Side-chain swaps in a minibinder against the copper chaperone PCu(A)C

The target is the copper chaperone PCu(A)C from Moritella.

Target sequence: MQKSIITTLIATAIFSATPSFAAEQTNMMIMDAWVRAAPPSAKVQAAFFTVMNHSNQTIVLTDVEAQGFGRSELHLSAKKDGMMTMQKQQKVTIPANTIFQFKPGSYHVMLLEPNKIAAPGELVNVSFTLLNGEKISAQMPVKRDNSKNKMDHSEMDHSDIEHN

Starting binder sequence: DDEAIEALKMMIISYMGADEEDSEFFKGLRSVLNNDEPFEFEDADGKEYTVTRKELLKQIEEIPDEDIEAALFN

The two are predicted to dock like this:
């Protein structure tokens, strides 16, 4: 006699994604994150941030995804043998007990195949997959980077030039 | 040609806002504009490109970007 009662799927725990401040198990935090603004016609955007690894273990980023982008890549820009380069990274290794920067001219995330370019004031959800299979997400504000150009404008010109 | 322009766009985005005094990438691009001196770079797939003044001007015209123009023309 078979007595199959299929009543076991009443788990109402529909838990939405909680904001991730840091994964306790990985002890990794993402700070100072932002996506560079781009014109609506652009085909790419870049993301920059700081990773704090508070653990005694190396953290390895193996993949990255961003909501609203068909493809995302970990990149390293560097000068090699007098040539300016950019290299896709299959993995990014973040040493134990370190602060690791993803910044212009160095490590960064390239956001590709946008459904729509993310505009200033919007947030981009960026998710990283670690080698151990964990996922870490951050909400990254879209903003313009004018730190380099501020110095030039303030020293050289009193007119209101709209290139910020 | 179109492949080189797309590779150049990605390079510009990756370097824009790097340390101001050590931004050799943008110094190279400005030399292309001002002196018509070709500039070499390597993309994410390890492919090498040479940027000419014509290609750089075409990139600027096709997708105008205020921040890129400011970085190129100071």
């Amino acid at each position: 006699m078979q007595k199959s009662i299929i009543t076991t799927l009443i788990a109402t725990a529909i838990f939405s994604a909680t904001p991730s401040f840091a994964a306790e198990q990985t002890n990794m935090m993402i700070m100072d994150a932002w996506v560079r603004a781009a014109p609506p016609s652009a085909k790419v955007q870049a993301a920059f941030f700081t990773v704090m690894n508070h653990s005694n273990q190396t953290i390895v980023l193996t993949d990255v995804e961003a909501q609203g982008f068909g493809r995302s890549e970990l990149h390293l820009s560097a000068k090699k043998d007098g040539m300016m380069t950019m290299q896709k990274q299959q993995k990014v290794t973040i040493p134990a007990n370190t602060i690791f920067q993803f910044k212009p001219g160095s490590y960064h995330v390239m956001l590709l195949e946008p459904n729509k370019i993310a505009a200033p004031g919007e947030l981009v959800n960026v998710s990283f997959t670690l080698l151990n299979g964990e996922k870490i997400s951050a909400q990254m504000p879209v903003k313009r980077d004018n730190s380099k150009n501020k110095m030039d404008h303030s020293e050289m010109d009193h007119s209101d030039i709209e290139h910020n | 040609d179109d492949e080189a322009i797309e590779a150049l766009k990605m390079m510009i985005i990756s370097y824009m806002g790097a340390d101001e005094e050590d931004s050799e990438f943008f110094k190279g691009l400005r030399s292309v504009l001002n002196n018509d001196e070709p500039f070499e770079f390597e993309d994410a797939d390890g492919k090498e490109y040479t940027v000419t003044r014509k290609e750089l001007l075409k990139q600027i015209e096709e997708i105008p970007d205020e921040d890129i123009e400011a970085a190129l023309f100071n």

All structures, and the effects of every sequence change on binding, are computed predictions rather than measurements.

The first trial makes the swap E20Q in the binder's second helix, where the glutamate has no stable contact with the target. Applied to the template, meaning the best design so far, it is predicted to strongly disfavor binding. No reliable bound arrangement emerges, a result the contacts do not explain.

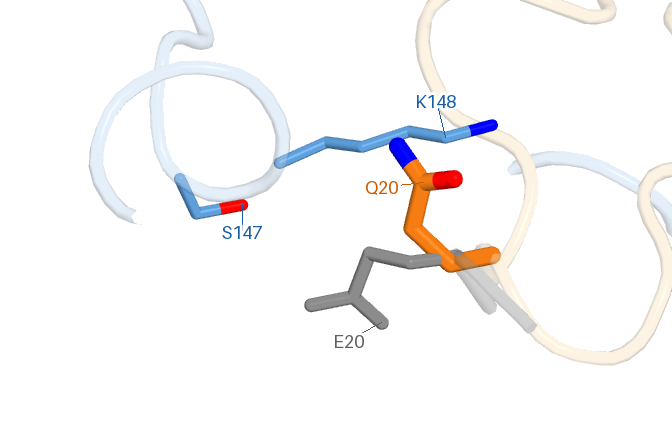
E20Q is overlaid on the template's pose near target S147 and K148, with the old side chain gray, the new one orange and target residues blue. Dashes in these pictures mark polar contacts in a single prediction; the text counts only contacts that most of the models share.

E6D+S14A+Y15M alters the first helix. Binder E6 has no lasting contact, S14 hydrogen-bonds to target S77 and G105, and Y15 lies against target S77, M84 and G105 while bonding to the backbone of A78 and T85. According to the prediction, this binder is far worse at holding the target. It cannot be placed with confidence. Removing two hydroxyls may be responsible, but the swaps are not separated here.

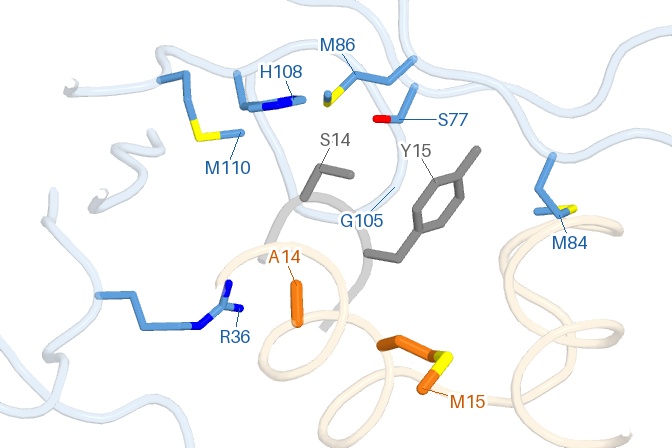
Y15M and S14A are overlaid on the template's pose among target R36, S77, M84, M86, G105, H108 and M110.

In I13V+D19E+D65I, binder I13 touches target V44 and A46 and bonds through its backbone to R36, binder D19 has no regular partner, and D65 rests on target P39. Against the template, the combination likely loses on binding. V13 keeps those contacts and binder M10 gains target V44, but E19 remains free and I65 leaves P39. Either the smaller valine or the lost P39 contact could account for the cost.

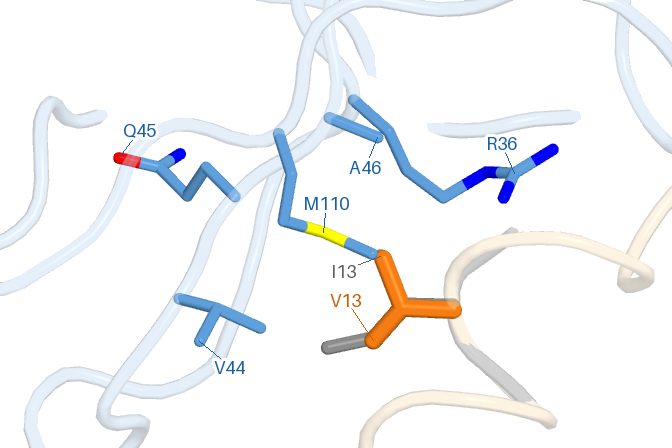
I13V is shown with target R36, V44, Q45, A46 and M110.

K9Q+E24D+A70E changes two binder residues without stable contacts, K9 and A70, along with E24, which pairs with target K79 and touches M84. Applied to the template, these swaps are predicted to strongly favor binding, and all three are carried forward. Q9 lies against target A42 and V44 and hydrogen-bonds to the K43 backbone. Binder E6 gains target K43 and V44, and binder M10 also reaches V44. D24 keeps the salt bridge, while E70 stays free. The new contacts point to Q9, although this trial alone cannot assign credit.

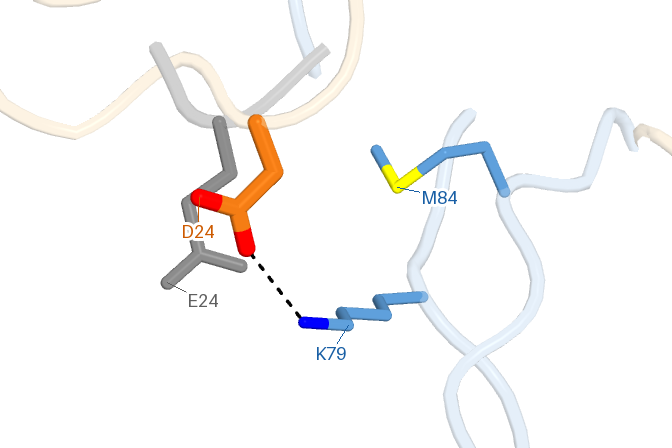
E24D is shown beside target K79 and M84.

S14A alone replaces the serine that hydrogen-bonds to target S77, touches H108 and shares a backbone bond with G105. The prediction makes this binder much worse at holding the target, with no dependable bound position. Alanine retains the backbone groups but lacks the hydroxyl, so the bond to S77 appears to be an anchor.

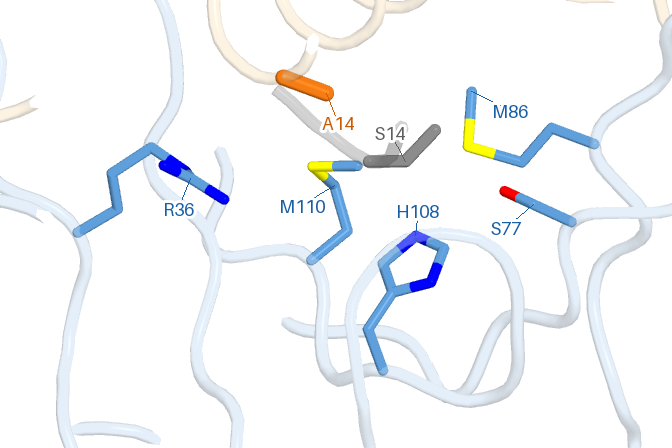
S14A is overlaid on the template's pose with target R36, S77, M86, H108 and M110.

E66D shortens a fourth-helix glutamate that forms a salt bridge with target R144. Against the template, it likely loses heavily on binding. D66 only grazes R144. The charge is unchanged, which suggests that the carboxylate needs glutamate's extra methylene to reach its partner.

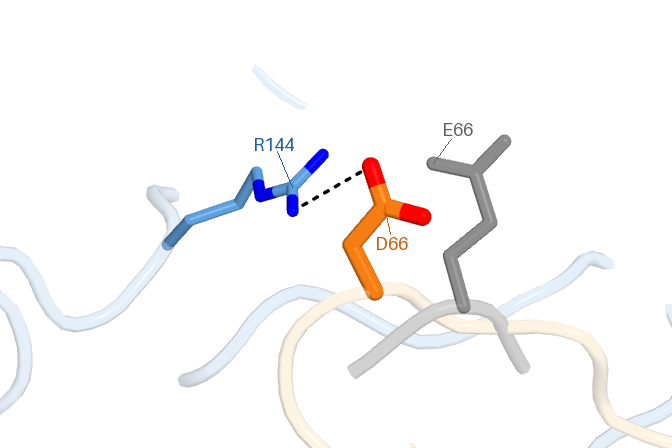
E66D is shown beside target R144.

D67E lengthens the neighboring aspartate, which also pairs with target R144. Applied to the template, it is predicted to be about binding-neutral and is not kept. E67 rests against R144 and hydrogen-bonds to the backbone of target D145, perhaps compensating for the salt bridge it gives up.

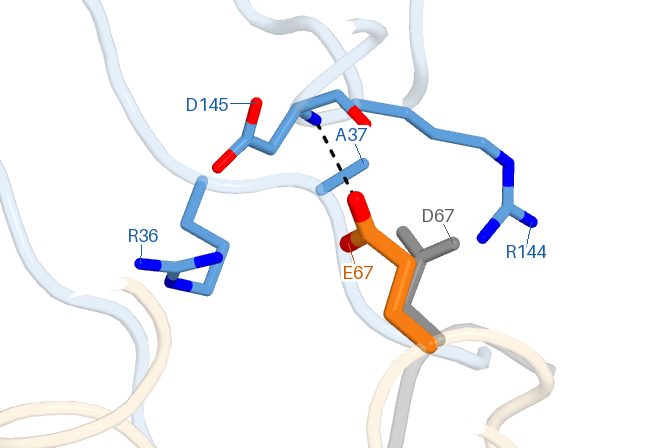
D67E is shown with target R36, A37, R144 and D145.

In D43Y+E48Q+P64F, binder D43 brushes target M86, E48 rests on target M83, and P64 lightly touches target P39 and S41. According to the prediction, the swaps make the binder worse at holding the target. Y43 meets target H75 and M86, Q48 keeps M83, and F64 only skims P39. Despite gains elsewhere, binder E6 loses target K43 and V44, and I13 loses target M110. The added bulk may shift the first helix, though no single swap can be blamed.

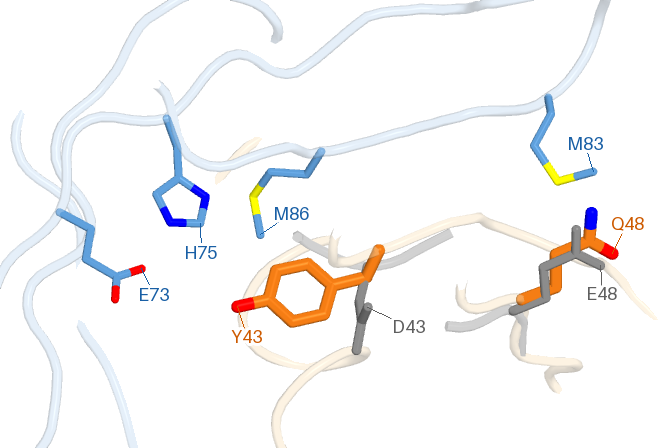
D43Y and E48Q are shown with target E73, H75, M83 and M86.

M10A trims a first-helix methionine that contacts target V44, M86, M110 and L112. Against the template, it likely wins on binding, and the variant becomes the new template. Of those partners, A10 touches only M110, so the contacts do not explain the gain. One possibility is that methionine crowds this hydrophobic patch, whereas small, helix-favoring alanine lets the helix settle.

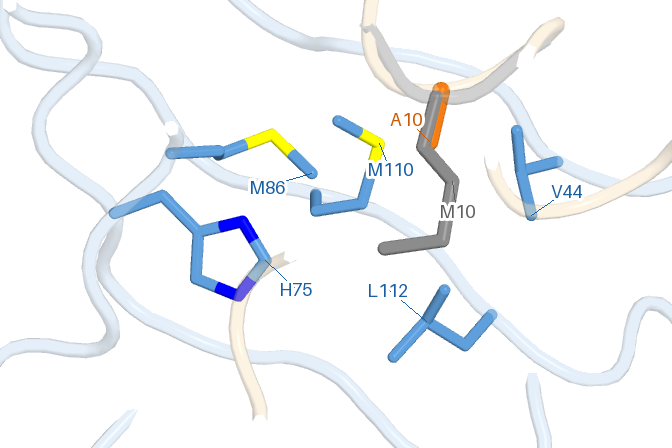
M10A is shown among target V44, H75, M86, M110 and L112.

M16L changes the loop after the first helix, where methionine lies against target R36 and bonds to it through the backbone. The prediction leaves the binder essentially no better or worse at holding the target, and the template stays. L16 keeps both interactions, although binder I13 loses its own bond to R36 and Q9 gains side-on contact with target K43. Leucine seems an adequate nonpolar substitute.

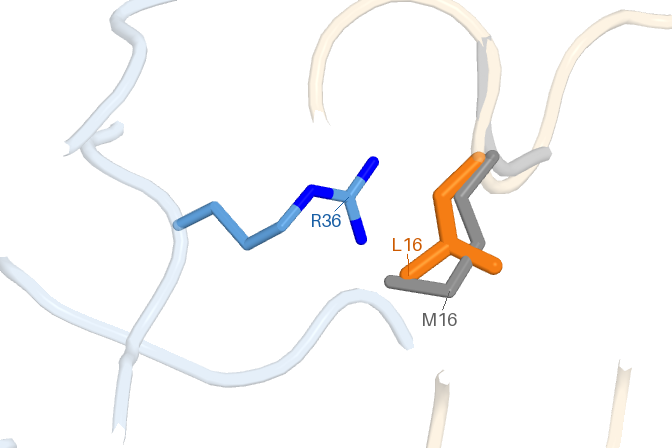
M16L is shown beside target R36.

E6D+S14A+M16L combines that swap with changes to binder E6, now against target K43 and V44, and S14, the partner of target S77. Against the template, the set is predicted to strongly disfavor binding. No convincing complex forms. Since S14A alone has the same effect on the previous template, the missing hydroxyl is probably sufficient, and the role of E6D remains unknown.

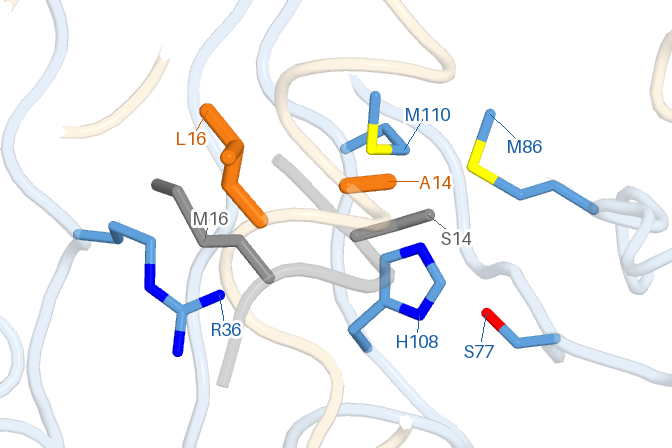
S14A and M16L are shown with target R36, S77, M86, H108 and M110.

G17Y places an aromatic ring on a loop glycine that only brushes target P104 and S147. According to the prediction, the binder becomes far worse at holding the target and has no well-defined placement. There may be no room for the ring, or the loop may need backbone angles that glycine adopts most easily.

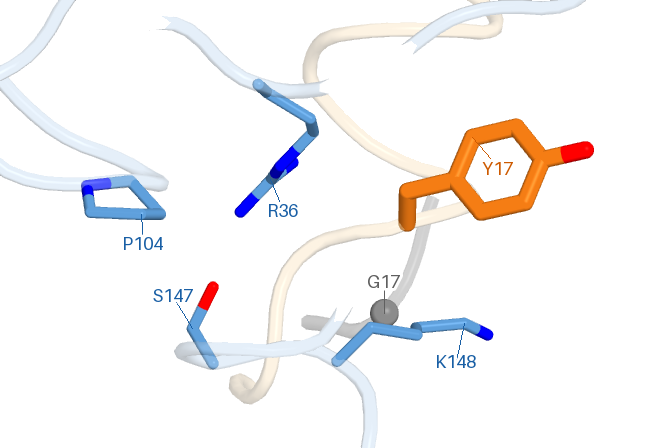
G17Y is shown with target R36, P104, S147 and K148.

I63S replaces a loop isoleucine nestled against target P39, S41 and A42. Against the template, it likely loses on binding. S63 hydrogen-bonds to S41 but gives up the packing, and binder Q9 loses target A42 and V44 while gaining contact with K43. The new polar bond apparently does not repay the lost nonpolar surface.

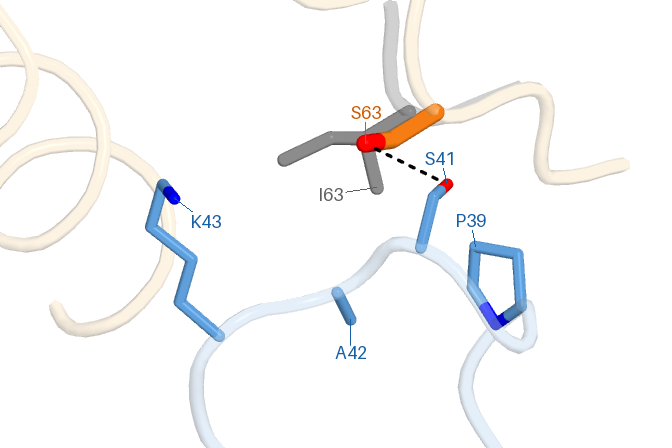
I63S is shown with target P39, S41, A42 and K43.

Q9K restores the original lysine where glutamine touches target A42 and V44 and bonds to the K43 backbone. Applied to the template, it is expected to strongly disfavor binding. K9 finds no lasting partner, and binder E6, A10 and I13 lose packing against target V44, M110 and R36, respectively. This reversal isolates Q9 as a major contributor to the earlier gain. Its neutral amide probably secures the helix where a longer, charged side chain fits poorly.

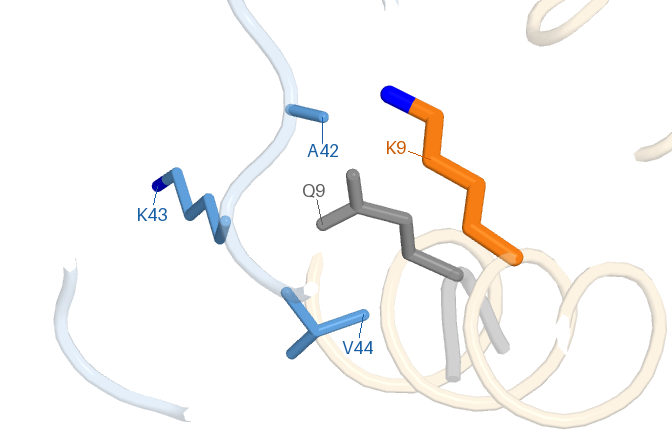
Q9K is shown beside target A42, K43 and V44.

In I12V+Y15M+M16L, binder I12 has no stable contact, Y15 sits among target S77, M84 and G105 with bonds to A78 and T85, and M16 meets target R36. The prediction makes the binder much worse at holding the target. V12 stays free and L16 keeps R36, but M15 retains only M84 and G105. Binder I13 and D24 also lose some packing. With M16L neutral alone, the loss of tyrosine is the likeliest cause, although I12V is not excluded.

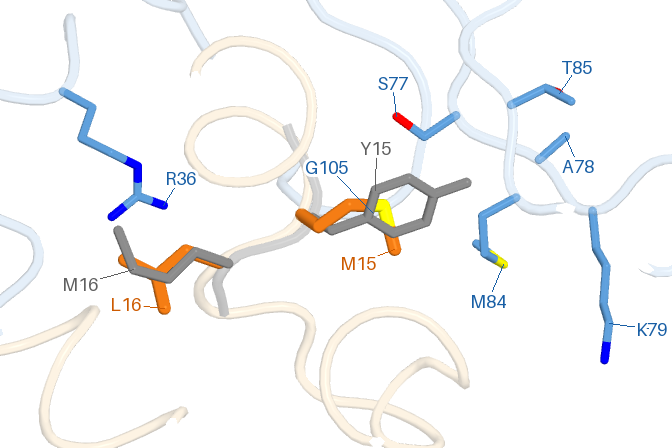
Y15M and M16L are shown with target R36, S77, A78, K79, M84, T85 and G105.

M16P puts proline in place of the methionine that engages target R36. Against the template, it likely loses by a wide margin on binding. P16 contacts target P104 and G105 instead, binder Y15 picks up a backbone bond to R36, and binder E6, Q9 and I13 all leave target V44. Unlike leucine, proline constrains the backbone, which may redirect the loop and displace the first helix.

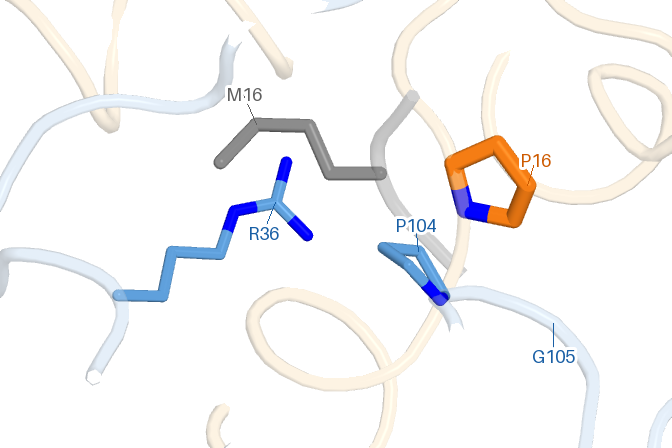
M16P is shown with target R36, P104 and G105.

Y15K replaces the tyrosine that lies against target S77, M84 and G105 and bonds to the backbone of A78 and T85. Applied to the template, it is predicted to strongly disfavor binding. K15 keeps only M84, and binder I13 loses target M110. Like methionine, flexible lysine seems unable to replace a flat ring that presents a hydroxyl to the target's backbone.

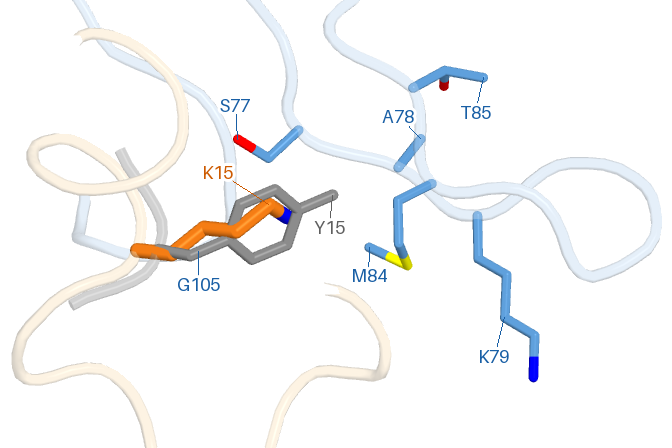
Y15K is shown among target S77, A78, K79, M84, T85 and G105.

E62S shortens a third-helix residue whose backbone hydrogen-bonds to target S41. According to the prediction, the binder holds the target about as well as before, and the swap is not kept. S62 makes the same bond, so the side chain probably matters little to this contact.

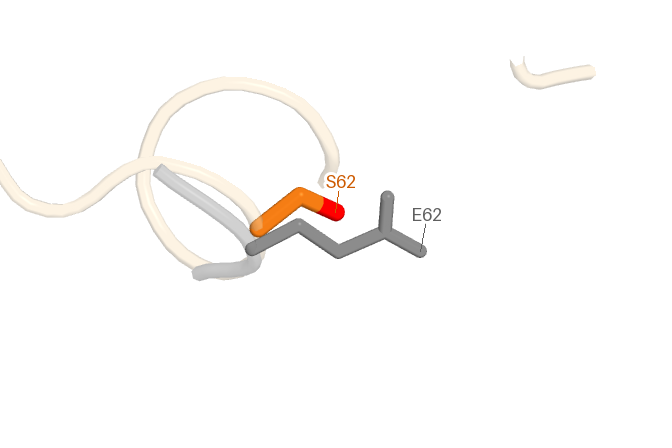
E62S is shown with no target residue near enough to be drawn.

M16R introduces a positive charge where methionine lies against target R36. Against the template, it likely loses heavily on binding. R16 keeps the R36 contacts and adds a salt bridge to target D145, but brings two positive groups together. Binder Q9 and I13 lose target V44, and binder A44 loses its backbone bond to target M86. Repulsion and the accompanying rearrangement plausibly outweigh the new ion pair.

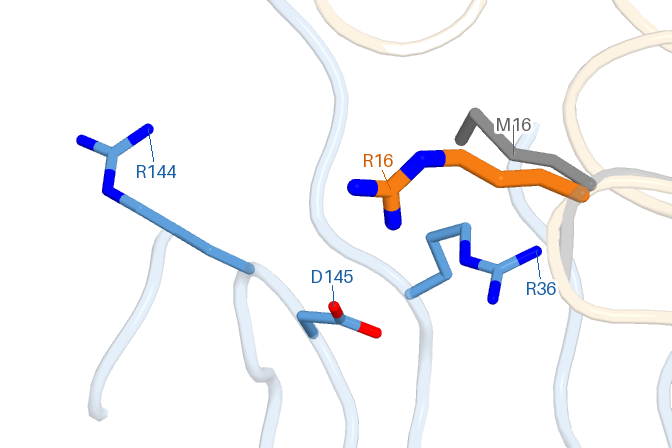
M16R is shown with target R36, R144 and D145.

The best design overall carries K9Q+M10A+E24D+A70E. It has a confidently modelled interface and is predicted to bind far better than the starting design.

Final binder sequence: DDEAIEALQAMIISYMGADEEDSDFFKGLRSVLNNDEPFEFEDADGKEYTVTRKELLKQIEEIPDEDIEEALFN

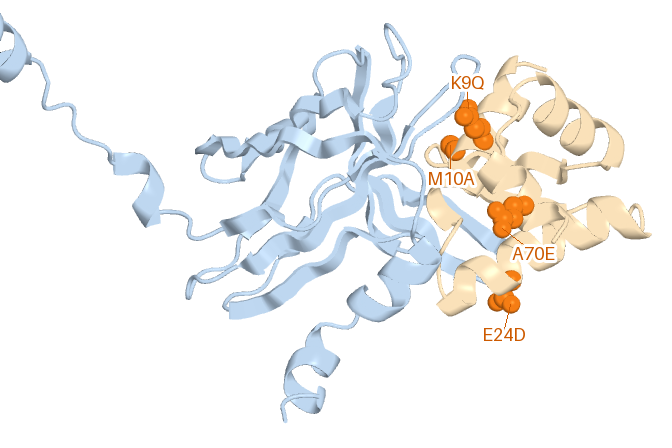
The final complex shows the target in pale blue and the binder in pale orange, with side chains that differ from the start as orange spheres.

Against this target, the predictions favor a binder whose first helix fits closely. They favor glutamine at position 9 beside target A42 to V44, alanine over methionine at 10 against target M110, serine at 14 to bond with target S77, and tyrosine at 15 to reach the backbone of target A78 and T85. Binder I13 adds nonpolar contact around target V44 and A46. The following loop does best with methionine or leucine at 16 and glycine at 17. Farther along, isoleucine at 63 covers target P39, S41 and A42, and target R144 calls for glutamate at 66 while accepting either acid at 67.

The modelled interface also includes contacts that no trial isolates. Binder M11, F25 and F39 gather around target M84, binder D24 pairs with target K79, and binder E42 and A44 form backbone bonds with the target strand bearing M84 and M86.

The predictions argue against removing the hydroxyl at binder position 14 or the tyrosine at 15, and against lysine at 9, proline or arginine at 16, a bulky ring at 17, a small polar residue at 63 and a shorter acid at 66. Added contacts are not favored when they come at the expense of the first helix's fit.